# Fitting a minibinder to a Cyclobacteriaceae four-helix bundle

How can a small protein cover a long, oily surface while accommodating the charges and exposed backbone groups around it? This site on a four-helix bundle protein from Cyclobacteriaceae poses that problem for a helical minibinder of 84 residues.

Target: MKRKRWNEFIAFFSKENHLETSIRYLEASIEYLKIWTMHNFKELKVWQKSVDMAVKIYSVTKSYPNEEKFGLISQMRRAGVSIPSNIAEGCAKTSNKSFVNSLEVSLGESFELETQMIISERIGILDNTTARELESDLSEIQKMIMGLKSSIEAKS

Starting binder: MTEFERMYERMTPAQKARHDALYKEGQSLLYQLLLLEAVRKAMGDDASEEDRRAYRRRLRRVLGKARRFFQRLVRFLDEVERTQ

Computed backbone of the complex, before any changes:
């Protein structure tokens, strides 16, 4: 039963040519991966919080001046997305050392984002109240990444 | 005991190792795809061409990984079923 649905899905996957088709593949892939992982899926709180941060950066940078389109807007969005992306990639690693390395890359991206937020505030395109809220959220994420890293290192 | 738990219990040690690696890879892909879904919604319909291009590039890369993963998963499940 479950295997038959996988075979049909794989056959459907074979012809990807358009963005609309890619979105359908994204949604279907999520559904099948939820089924595959359902028996022992573990949600990482730091991953979820870092996704929320990345989304918030998109919202905040929408109000940035257009001349930052290829500057701070692009760079902050890239850095924000890279935090949860590196955590997710770390989950596939077979060794604790490799997982810790992925977490260290993620932490580095968080410091890059923090620097960009400070610059945005200093040049006057990010208001002080929003900057303090973002810094508080980012600091919590950094502490959670460091805590997870330390936990894995203690077991090795 | 579920049908999956019975299948897993009958796996050889080598099959269990392959299953566990596929499970970790599946978890990683799920996180990556959920992140892409969240980013698409955050960009909205009025995203810049640069944002759309960066998104399409990342989406294509992750979907390529997912496709190869599903091919390996189906092959693995077929092998397990044949040996049980």

All structures and binding effects here are computed, not measured, and may be mistaken. Each round makes substitutions in the template, the best binder so far, and is judged against it.

## The sites around target W47 and R3

Round 1. What happens to binding if we go with Y31N?

Result: Predicted binding gets weaker, so the template stays. On helix 2, Y31 nestles among target F41, L44, W47, A88 and C91 and hydrogen-bonds to the backbone of K42 and L44. Asparagine keeps only W47, probably leaving this pocket underfilled.

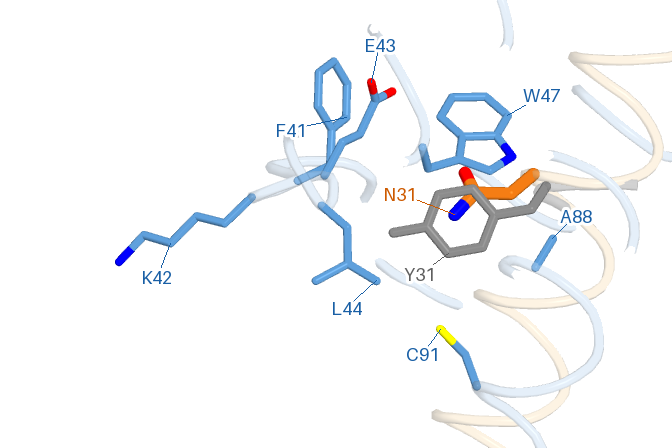
Y31N (old side chain gray, new orange) with target F41, K42, L44, W47, A88 and C91 in blue. Dashes in these pictures mark polar contacts in a single prediction; a bond that most other predictions lack is treated as absent in the text.

Round 2. Might D78A make this a weaker binder?

Result: Not weaker; predicted stronger, in fact, and D78A joins the template. On helix 3, D78 forms a salt bridge with target R3, whereas alanine has no lasting contact. The contacts do not explain the gain.

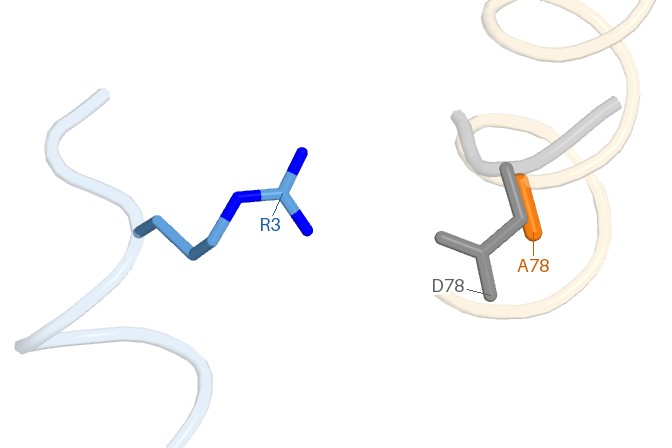
D78A beside target R3.

Round 3. Should D46Y/E81R be considered a gain-of-binding variant?

Result: No, it is predicted to lose binding and is dropped. In a loop, Y46 rests against target K62, which aspartate only grazes. On helix 3, R81 brings positive charge near target R3, and that repulsion may outweigh the added contact.

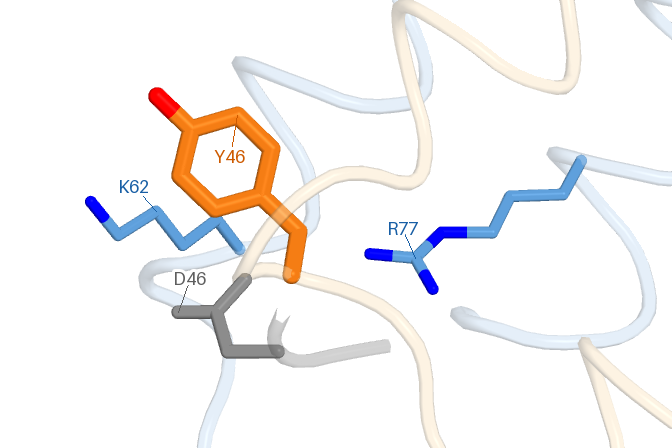
D46Y near target K62 and R77, with the old binder laid onto the new pose.

## The long face of binder helices 2 and 3

Round 4. Should F4N/L35P go into affinity maturation?

Result: No; it seems to undermine predicted binding severely, leaving no reliable bound arrangement. In the template, F4 on helix 1 touches target W36, while L35 on helix 2 sits among target V51, V81, P84 and S85. Proline probably distorts that helix, although neither substitution is tested alone.

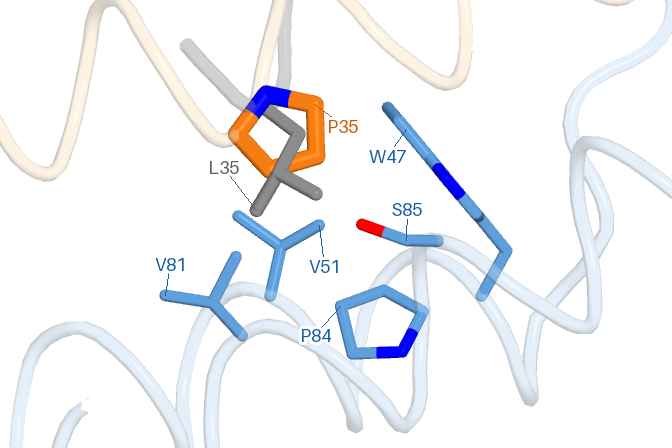
L35P with target W47, V51, V81, P84 and S85.

Round 5. Is binding diminished in S28T/L34F/A66N?

Result: Yes, sharply diminished in the model, so the template stays. On helix 2, T28 adds a hydrogen bond to target A92's backbone, and F34 reaches target K34. On helix 3, N66 hydrogen-bonds to target Y25 and S29. However, binder Y23 and Y31 lose their bonds to the backbone of target T37 and K42, suggesting that the extra bulk unseats them.

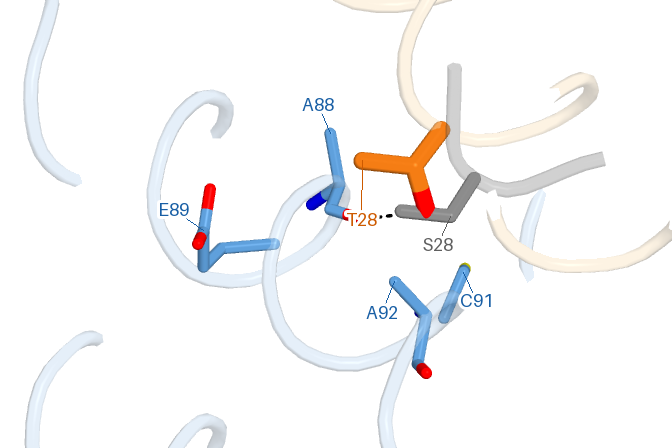
S28T with target A88, E89, C91 and A92.

Round 6. What happens to binding with K24L/L35A?

Result: Predicted binding gets far weaker, no dependable complex emerges, and both are dropped. On helix 2, K24 only skims target C91, A92 and K93, while L35 fills a largely hydrophobic patch. Alanine suits helices, so alongside round 4 this suggests, without isolating it, a need for leucine's bulk at 35.

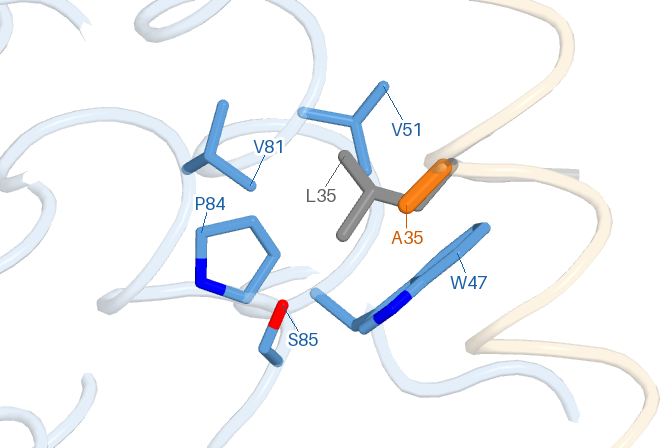
L35A with target W47, V51, V81, P84 and S85.

Round 7. Could you tell me whether L22I/V39I/R58E weakens the binder?

Result: Yes, a weaker binder is predicted, and the template stands. On helix 2, I22 loses a faint contact with target W36, while I39 still meets target Y58 and V81. On helix 3, R58 lies against target V81 and hydrogen-bonds to S85. Glutamate gives that up and approaches target E89, making repulsion a plausible cause.

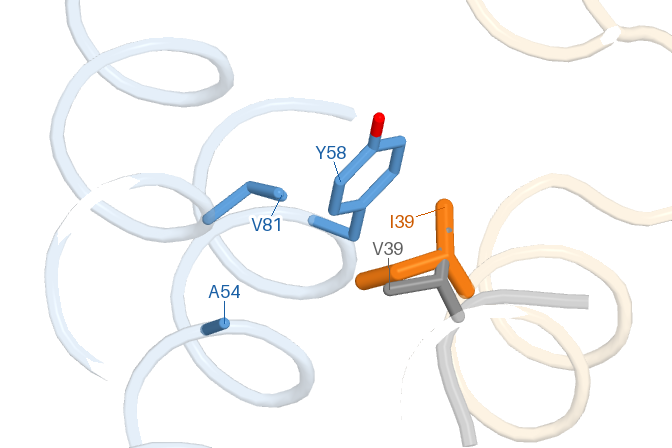
V39I with target A54, Y58 and V81.

Round 8. Does L29P/D51E/R67F count as a gain-of-binding variant?

Result: No, it loses binding in the model and is set aside. On helix 3, E51 preserves the salt bridge to target R77, while F67 trades target F13 and a salt bridge with E16 for N17 and Y25. P29 loses a light touch on target L33 and may bend helix 2. The binder shifts, making blame hard to assign.

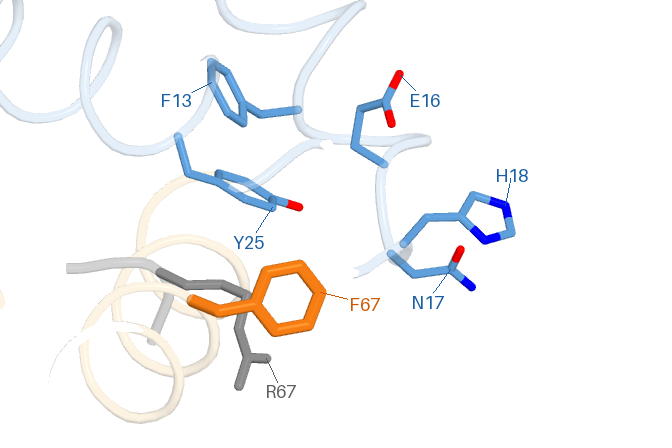
R67F with target F13, E16, N17 and Y25.

Round 9. Should L33A/E37R/A66I go into affinity maturation?

Result: Yes; it seems to boost predicted binding and becomes the template. On helix 2, A33 keeps target I30 but releases L26 and S29, and binder L36 now meets target L26. R37 gains a salt bridge to target E27, despite the positive K34 nearby. On helix 3, I66 covers target S29 and L33, where alanine only brushes S29. Nonpolar fit and charge pairing may both contribute.

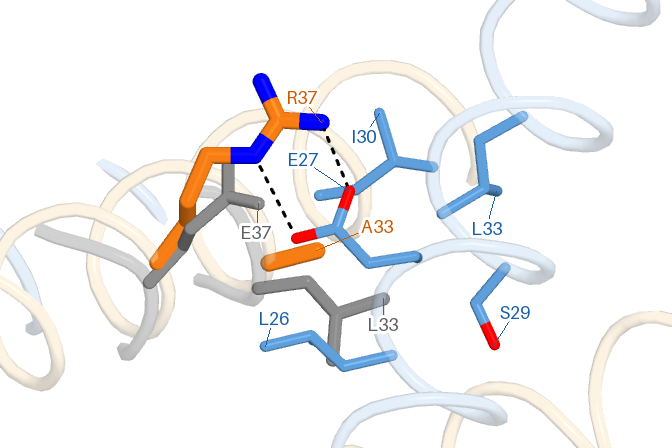
L33A/E37R with target L26, E27, S29, I30 and L33.

## Around target W36 and the W47 pocket

Round 10. Is binding diminished in Y23L/Q32W/D51K?

Result: Yes, predicted binding is greatly diminished, and none is kept. On helix 2, L23 touches target W36, T37, H39 and N40 but loses tyrosine's hydrogen bond to the T37 backbone. W32 finds no steady partner, and K51 forfeits the salt bridge to target R77. Binder Y31 also loosens its hold, so several losses probably add up.

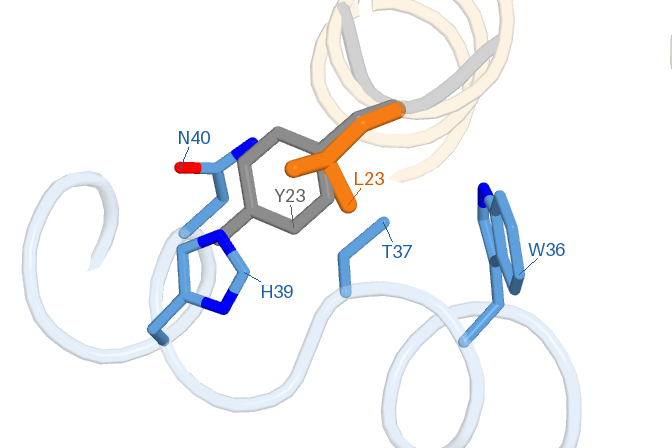
Y23L with target W36, T37, H39 and N40, the old binder laid onto the new pose.

Round 11. What happens to binding if we choose F4L/E49P?

Result: Nothing really; predicted binding is roughly unchanged, so the template stays. The smaller L4 keeps target W36 but releases M38. Position 49, on helix 3, makes no sustained contact either way.

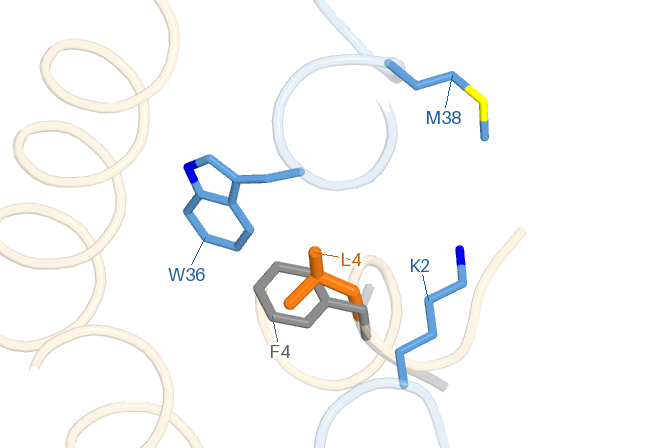
F4L with target K2, W36 and M38.

Round 12. Might Y31W/A33I make this a weaker binder?

Result: Yes, weaker by prediction, so neither is kept. W31 stays in the pocket but loses target F41 and the hydrogen bond to K42's backbone. I33 regains target L26, while binder L34 and R37 lose target I30. With round 1, this suggests that the pocket prefers tyrosine's shape and hydroxyl, though I33 may share the blame.

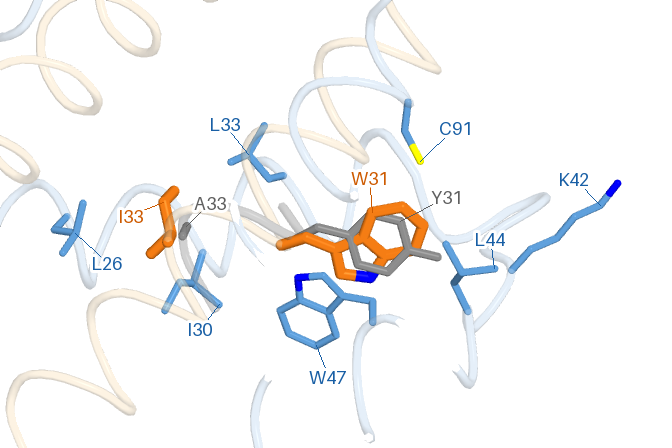
Y31W/A33I with target L26, I30, K42, L44, W47 and C91.

Round 13. Should Y23K/L73Y/L77N be considered a gain-of-binding variant?

Result: No, it is expected to lose binding and is dropped. K23 leans on target W36 and abandons the hydrogen bond to T37. On helix 3, Y73 keeps target W36, while N77 loses glancing contacts with target R3 and W6. Binder H19 and L22 also lose interactions with target W36, so this whole corner may loosen.

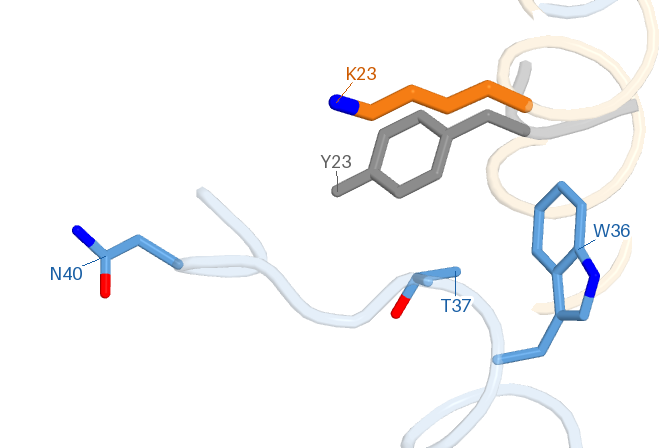
Y23K with target W36, T37 and N40.

## The edges of the interface

Round 14. Should E49P alone go into affinity maturation?

Result: Optional; predicted binding seems unaffected, and the template keeps E49. Neither side chain engages the target, though binder S48 loses target K69. Proline is probably tolerated because it sits near the start of helix 3.

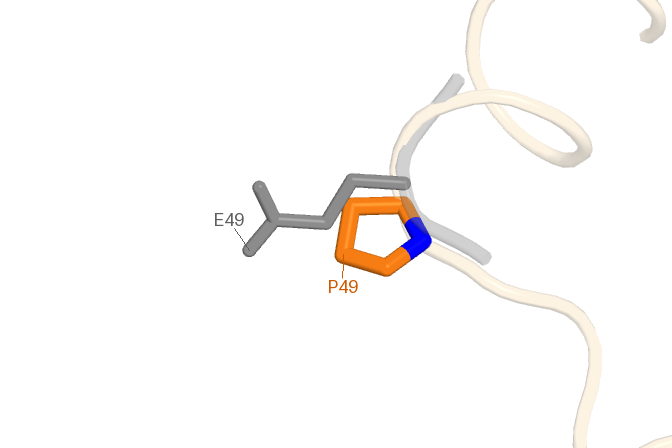
E49P, with no target residue close enough to draw.

Round 15. Is binding diminished in E50R?

Result: No, predicted binding is undiminished but no better, so E50 stays. On helix 3, arginine retains the contact with target F70, hydrogen-bonds to its backbone and reaches S74. The cost of ordering a long, flexible side chain may offset these additions.

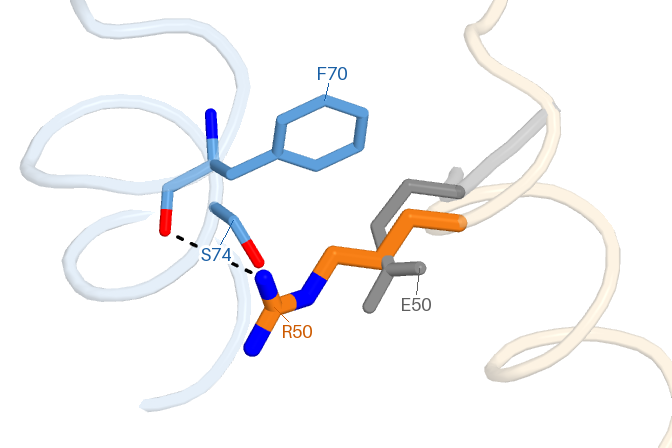
E50R with target F70 and S74.

Round 16. What happens to binding if we go with F4L/R18E?

Result: It is predicted to improve, and both enter the template. L4 again keeps target W36 and releases M38, while position 18, on helix 2, has no steady target partner before or after. The neutral round 11 points toward R18E, but it is never tested alone, and the contacts do not explain the gain.

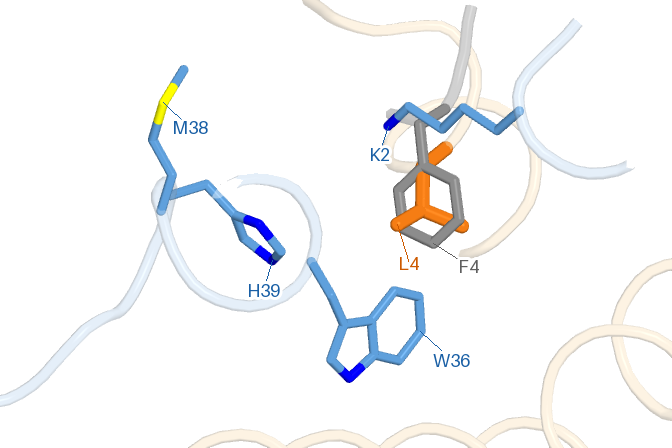
F4L with target K2, W36, M38 and H39.

## The whole interface

The best design carries F4L/R18E/L33A/E37R/A66I/D78A and is predicted to bind far better than the starting binder.

Final binder: MTELERMYERMTPAQKAEHDALYKEGQSLLYQALLLRAVRKAMGDDASEEDRRAYRRRLRRVLGKIRRFFQRLVRFLAEVERTQ

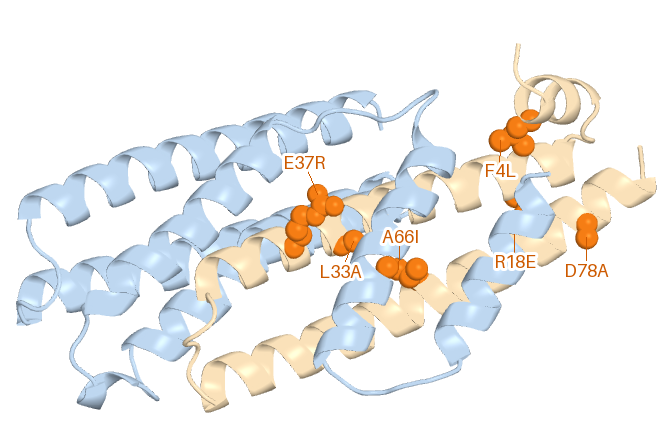
The final complex, with the target pale blue, the binder pale orange and substituted side chains as orange spheres.

What does this target want? The predictions favor an unbroken helix 2 with leucine at 35 for the nonpolar patch and tyrosines at 23 and 31, which combine ring contacts with hydrogen bonds to the target backbone. Of these, only Y31 is tested alone. They also favor, as a set, a small A33, a positive R37 near target E27 and a hydrophobic I66. At the edges, they prefer A78 and the pairing of L4 with E18.

The designs that fare best keep an acid at binder 51 for target R77 and arginine at binder 58. The predictions argue against proline within helix 2, positive charge near target R3, negative charge near target E89, and new contacts made at the expense of the tyrosines' hydrogen bonds.